Side-chain changes in a minibinder against an atypical PilZ domain protein

Target, a cyclic di-GMP receptor with an atypical PilZ domain, from Xanthomonadaceae: MNADNARALVFGDTLACEETRPATFVPGALDANALRVACLRSDALLRAIAVVEDSRNEDGEERSTQELAMQRVEAKLDLLTALVATLVNSQEPHDPPQPIRWSALGVCLAVDTATASTATPGTVGMFRVQPCDWLPEALQLPATVLASVADGDGHHLWLRFQSLPPTLSAALERHLFRVHRRAIAESRRPR

Starting binder, 64 residues: SPRLSRRQRRIWRRVQRRIASGDDSGENVERIAEDLVSVTFDALADGNREATLRFAREVFKALQ

Computed backbone of the complex, before any changes:
Amino acid sequence: MNADNARALVFGDTLACEETRPATFVPGALDANALRVACLRSDALLRAIAVVEDSRNEDGEERSTQELAMQRVEAKLDLLTALVATLVNSQEPHDPPQPIRWSALGVCLAVDTATASTATPGTVGMFRVQPCDWLPEALQLPATVLASVADGDGHHLWLRFQSLPPTLSAALERHLFRVHRRAIAESRRPR
Amino acid sequence: SPRLSRRQRRIWRRVQRRIASGDDSGENVERIAEDLVSVTFDALADGNREATLRFAREVFKALQ
């Protein structure tokens, strides 16, 4: 598959974002249970990020009403407990920062020559990415290599996400929308 | 470690005032809890690990 066809498959009518993140592709088939666990964990991480980031943008009106507000506080306390445990036990990210362009359907990942030589088209594996700086955890997204392309700027893998549960795909899309909005806001900051 | 944002300082001062007021009504307790969680998440998203752990300690004290 060539780069133009791969681009159409992963970016077609879907929002795509460009950023630099600790990320890599790990070749290797996983059994169905390992794939399910990876997707459930990635969904939970994206939902956790959303709760934290949405809290910063809320004016608090919805949270200040009635007993429903206290139930939401209790849910956020449980999440906070889990996130603090992660921070206390966290280690530095292992993957080097890489330029990526990604959507809910796939990713174009800049890679070194060694990674490119082992990730041929049709290879299955996991796209691993730390989606934000403050969470020392990585998403694990099942993916297949569509194309491996060398160009003037280096080597790129085109990956298609495989069999993501609809809830995970939706959570990823919402996350990418927030990334997009931050990028727009950052481009408008005064010099 | 990064310093607190203006928003974080404002919320934290409000929490301290509400605690100092001695008002133990359910409404005041609920507002304290909301503010503590909000300021902790804000510090977390800023990458301010020291402030996050400090505010989280206050949240956990309030749970006991």

The site is largely helical. It combines hydrophobic target residues, including Val52, Met70, Val73, Leu77, Leu80, Leu83, Leu87 and the loop residue Trp134, with charged ones such as Arg56, Asp59, Glu62 and Arg72. All structures and outcomes here come from computer prediction, and none from experiment. Each mutant is made from the best design so far, the incumbent, and compared with it.

The first mutant, Asp42→Trp/Val59→Tyr, puts aromatic side chains into binder helices 2 and 3. The starting design cannot be placed reliably on the target, so the old residues have no assignable contacts. The pair is predicted to be harmful. The mutant's placement is also uncertain, and neither change can be blamed individually.

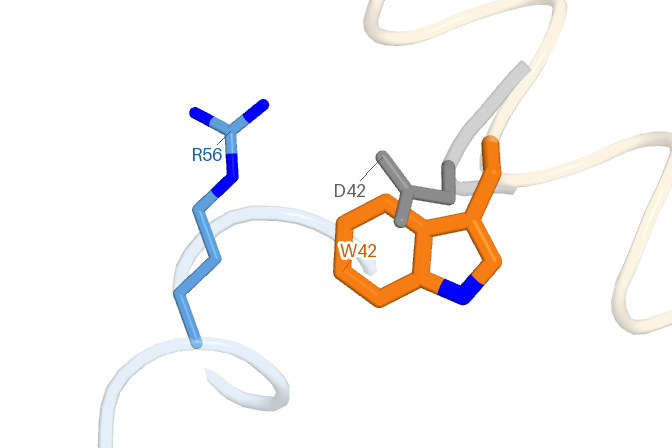
Binder change Asp42→Trp near target Arg56, with the old side chain in gray, the new one in orange and the target in blue. These views use one predicted model apiece and draw its polar contacts as dashes; the text counts only contacts that most of the models share.

Asp42→Tyr/Ala45→Phe alters neighboring turns of helix 2, where the original contacts are likewise unknown. This mutant is a poorer predicted binder. It adopts no dependable binding geometry, so contacts offer no explanation.

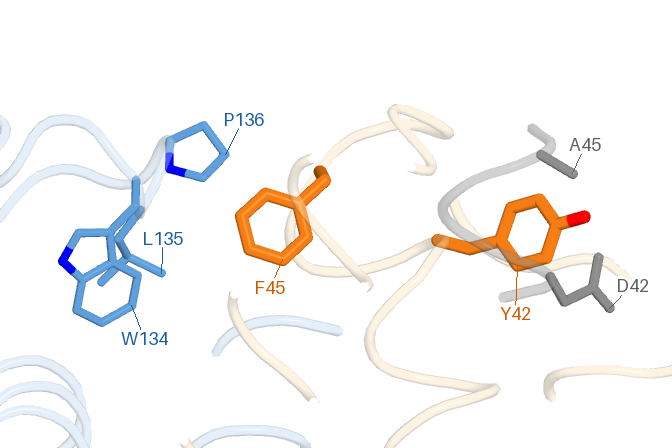
Ala45→Phe and Asp42→Tyr with target Trp134, Leu135 and Pro136, the old binder overlaid on the new pose.

Glu34→Asp shortens an acidic side chain of helix 2 whose partners in the starting design are undefined. The modelled interaction gets weaker. The complex is again too uncertain to suggest a cause, and the starting design remains the incumbent.

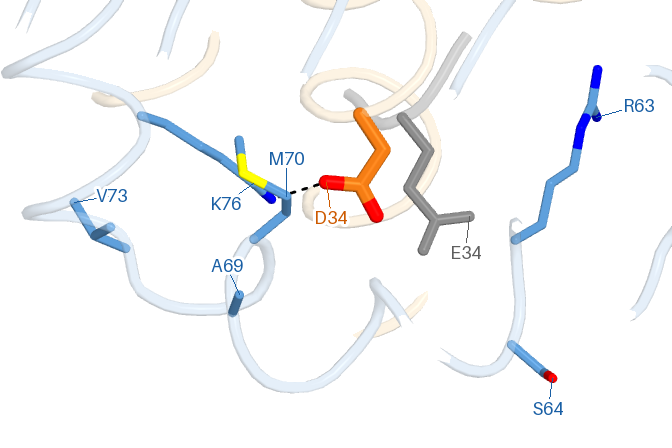
Glu34→Asp with target Arg63, Ser64, Ala69, Met70, Val73 and Lys76.

Glu30→Ile replaces another helix 2 acid, also without assignable contacts, with a branched hydrocarbon. The modelled interface improves greatly, and the mutant becomes the incumbent. The binder now takes a defined position, with its Ile30 against target Gln66 and Met70. A nonpolar side chain probably suits the methionine surface, where a carboxylate would shed water with little compensation.

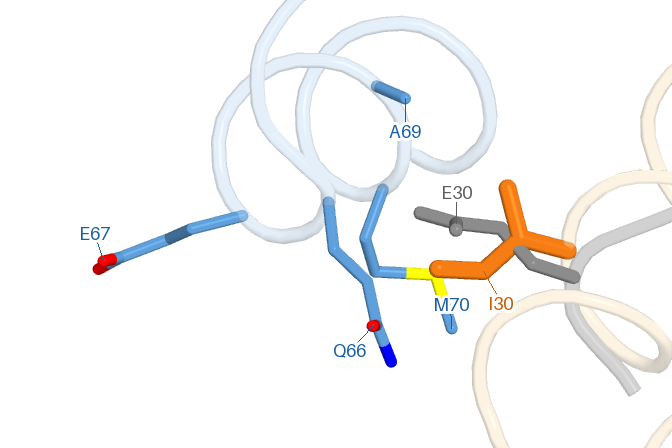
Glu30→Ile with target Gln66, Glu67, Ala69 and Met70.

Val37→Ile adds a carbon to a helix 2 residue that rests on target Lys76 and Leu77. The change is predicted to be helpful and is kept. Ile37 lies against target Val73 and Lys76, while binder Phe60 gains contact with target Leu77. The larger side chain may let the helices fit together more closely.

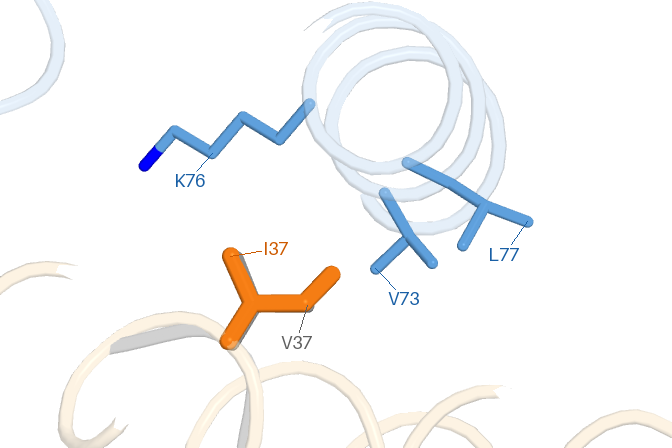
Val37→Ile with target Val73, Lys76 and Leu77.

Asp42→Glu lengthens a side chain that, in the incumbent, lies against target Arg56 and forms a salt bridge with it. The modelled interface deteriorates sharply. Glu42 still touches the arginine but loses the salt bridge, and binder Arg7 loses both its hydrogen bond to the backbone of target Ser55 and its contact with Arg56. Since the charge is unchanged, the shorter reach of aspartate appears to matter.

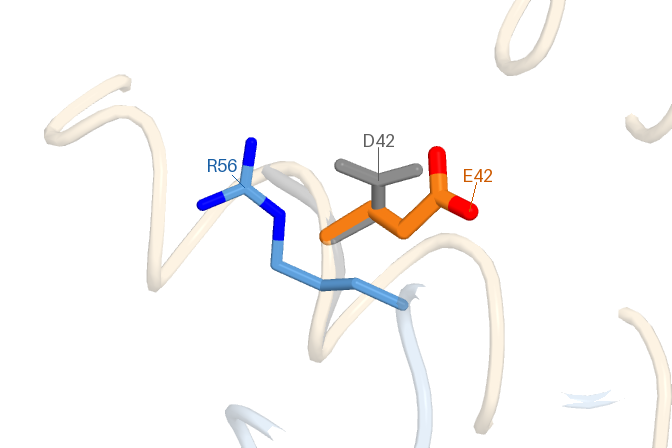
Asp42→Glu with target Arg56.

Ala56→Leu enlarges a residue in binder helix 3 that only grazes target Leu80 and Val84. The result is a much poorer predicted binder. The new leucine and binder Ile37 both settle against target Leu80, and binder Val59 reaches target Leu77. However, target Leu87 loses its contact with binder Leu44 and its backbone hydrogen bond from binder Arg49. The added bulk may tilt the binder away from that end of the site.

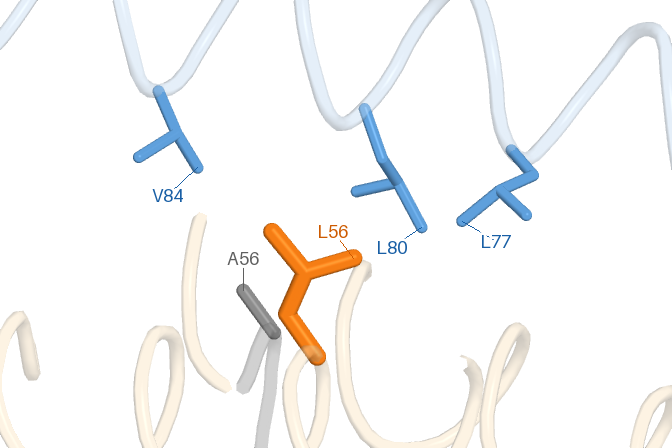
Ala56→Leu with target Leu77, Leu80 and Val84.

Glu27→Ala trims a residue early in helix 2 that makes only glancing contact with target Gln66. The change is predicted to be harmless but brings no gain, and it is not kept. Alanine brushes the same glutamine, suggesting that the acid contributes little here.

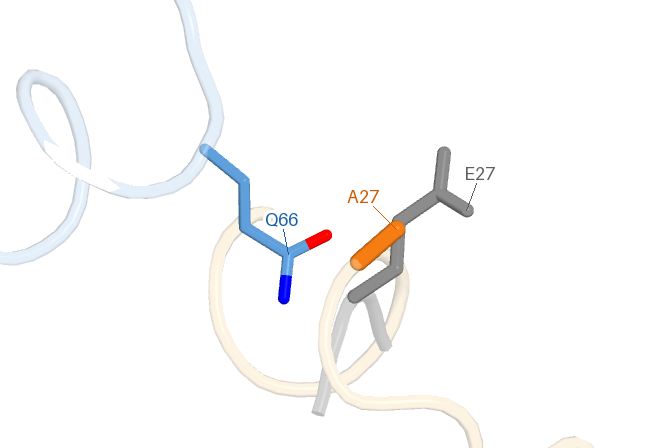
Glu27→Ala with target Gln66.

Ile11→Leu/Leu44→Met combines changes in helices 1 and 2. Ile11 has no persistent contact with the target, whereas Leu44 sits among target Val52, Leu83, Leu87 and Trp134. The modelled interaction gets stronger, and both changes pass into the incumbent. Met44 keeps the same partners, Leu11 still has no stable one, and binder Ile37 loses contact with target Val73. Flexible methionine may fit the hydrophobic pocket better, but its effect cannot be separated from that of Leu11.

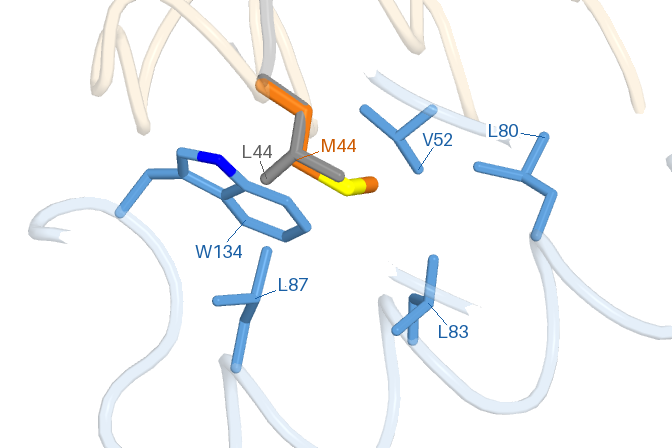
Leu44→Met with target Val52, Leu80, Leu83, Leu87 and Trp134.

Glu34→Val/Asp42→Asn removes two negative charges from helix 2. Glu34 forms a salt bridge with target Arg72, though it lies near the like-charged target Glu62, and Asp42 pairs with target Arg56. Together the changes are predicted to be very harmful. Val34 meets target Gly60 and Glu62, Asn42 only skims target Ser55 and Arg56, and the salt bridges disappear. Binder Arg14 gains a hydrogen bond to the backbone of target Asp59, while binder Arg7 loses its bond to target Ser55. Lost charge pairing is the likely cause, although each change's share is unknown.

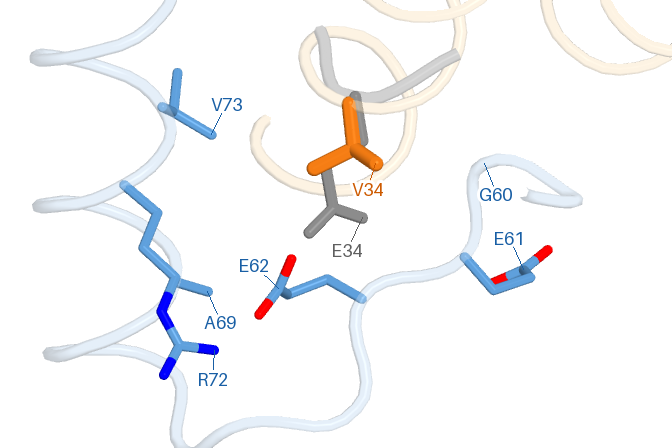
Glu34→Val with target Gly60, Glu61, Glu62, Ala69, Arg72 and Val73.

Gly26→Pro stiffens the backbone near the start of helix 2, where glycine has marginal contact with target Gln66. Predicted binding is essentially unchanged, so the incumbent stays. Proline makes the same faint contact and is probably tolerated because the first turn of a helix does not need its amide hydrogens for helical bonding.

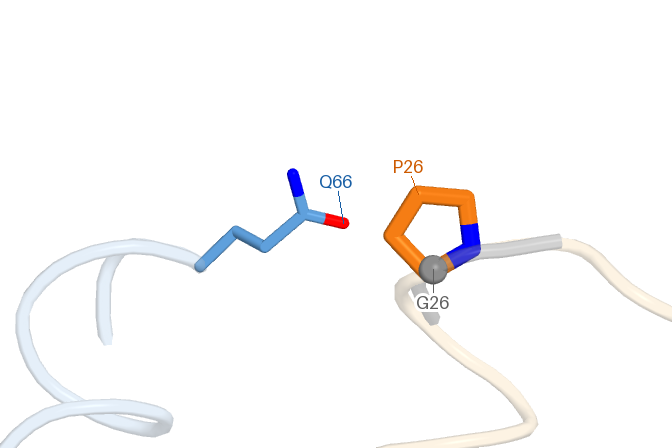
Gly26→Pro with target Gln66.

Ile30→Asn puts a polar amide in place of the side chain covering target Gln66, Ala69 and Met70. The modelled interface deteriorates. Asn30 makes only light contact with target Gln66, Met70 and Val73, which suggests that this patch needs nonpolar bulk and that an uncharged residue alone is not enough.

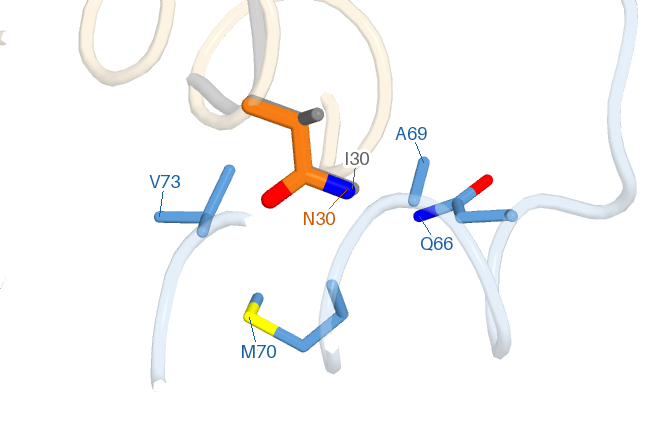
Ile30→Asn with target Gln66, Ala69, Met70 and Val73.

Ile30→Leu moves the branch point of that same side chain over target Gln66, Ala69 and Met70. The mutant is about as good a predicted binder, and isoleucine is retained. Leu30 keeps target Met70 and shifts onto Val73, so hydrophobic character seems to matter more than exact shape.

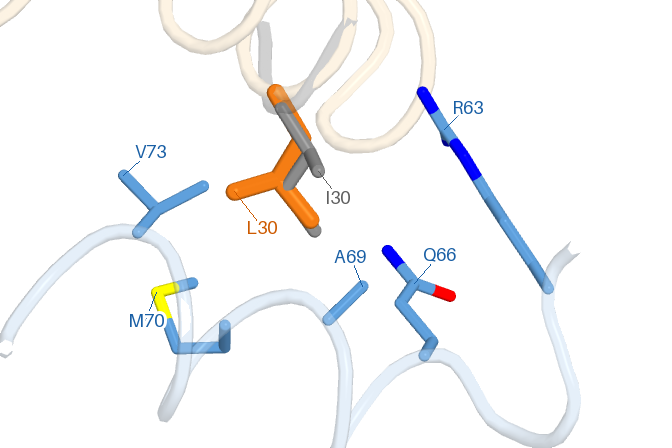
Ile30→Leu with target Arg63, Gln66, Ala69, Met70 and Val73.

Ile30→Glu restores the starting residue where isoleucine meets target Gln66, Ala69 and Met70. The modelled interaction gets weaker. Glu30 merely brushes target Val73, consistent with a charged side chain being unable to replace hydrophobic packing on Met70.

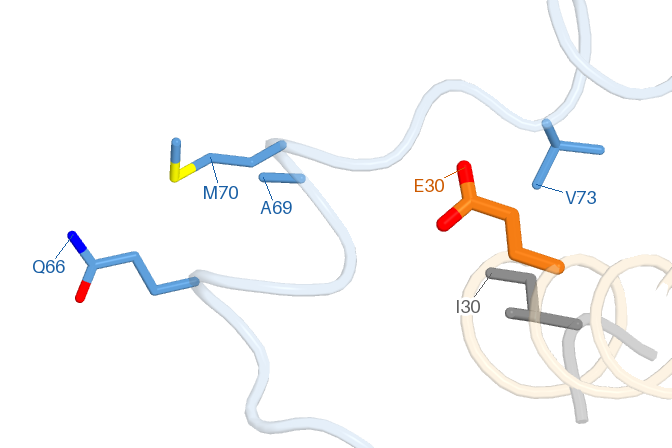
Ile30→Glu with target Gln66, Ala69, Met70 and Val73.

Ala45→Ser adds a hydroxyl to a helix 2 residue that abuts target Arg56. The modelled interface is about as good as before, and the change is not adopted. Ser45 lightly touches target Val52, Arg56 and Trp134. Binder Phe41 loses contact with target Leu79, and binder Arg31 comes near the like-charged target Arg63. These shifts seem to cost little, perhaps because serine is nearly as small as alanine.

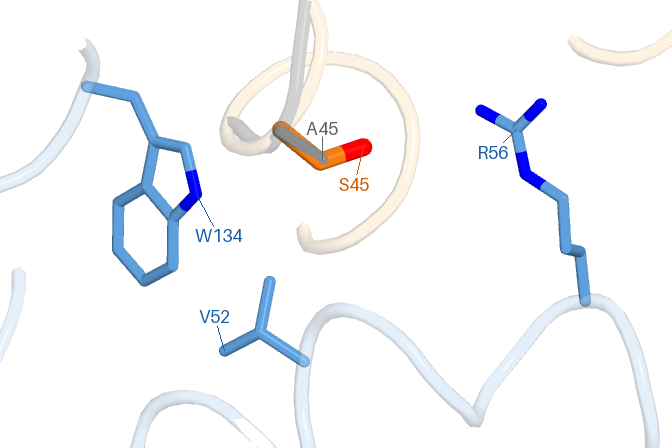
Ala45→Ser with target Val52, Arg56 and Trp134.

The best design carries Ile11→Leu/Glu30→Ile/Val37→Ile/Leu44→Met. It is a far better predicted binder than the start, and its interface is modelled with confidence. Its sequence is: SPRLSRRQRRLWRRVQRRIASGDDSGENVIRIAEDLISVTFDAMADGNREATLRFAREVFKALQ

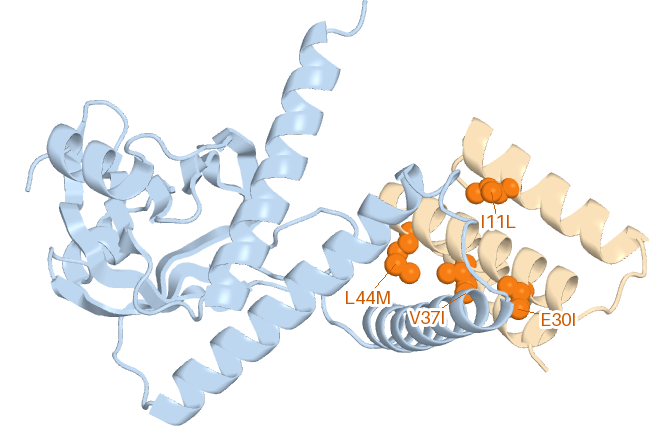
The whole final complex, with the target in pale blue, the binder in pale orange and side chains that differ from the start as orange spheres.

The predictions favor a binder that lays a hydrophobic stripe of helix 2 along the target. Binder position 30 does best with isoleucine or leucine against target Met70, and position 37 prefers isoleucine to valine beside target Lys76 and Leu77. Binder Met44, tested only together with Leu11, fills the pocket formed by target Val52, Leu83, Leu87 and Trp134. Binder Thr40, Phe41, Val59, Phe60 and Leu63 complete the packing around target Leu77 and Leu80, although none is varied alone.

At the polar edge, the predictions favor aspartate at binder position 42, which joins binder Asp46 in pairing with target Arg56. In the final model, binder Arg7 and Arg10 also pair with target Asp59, and binder Glu34 with target Arg72. Binder positions 26, 27 and 45 tolerate the single changes tried. The predictions argue against a polar or acidic residue at binder position 30, a longer acid at 42, joint removal of the charges at 34 and 42, and a side chain as bulky as leucine at binder position 56.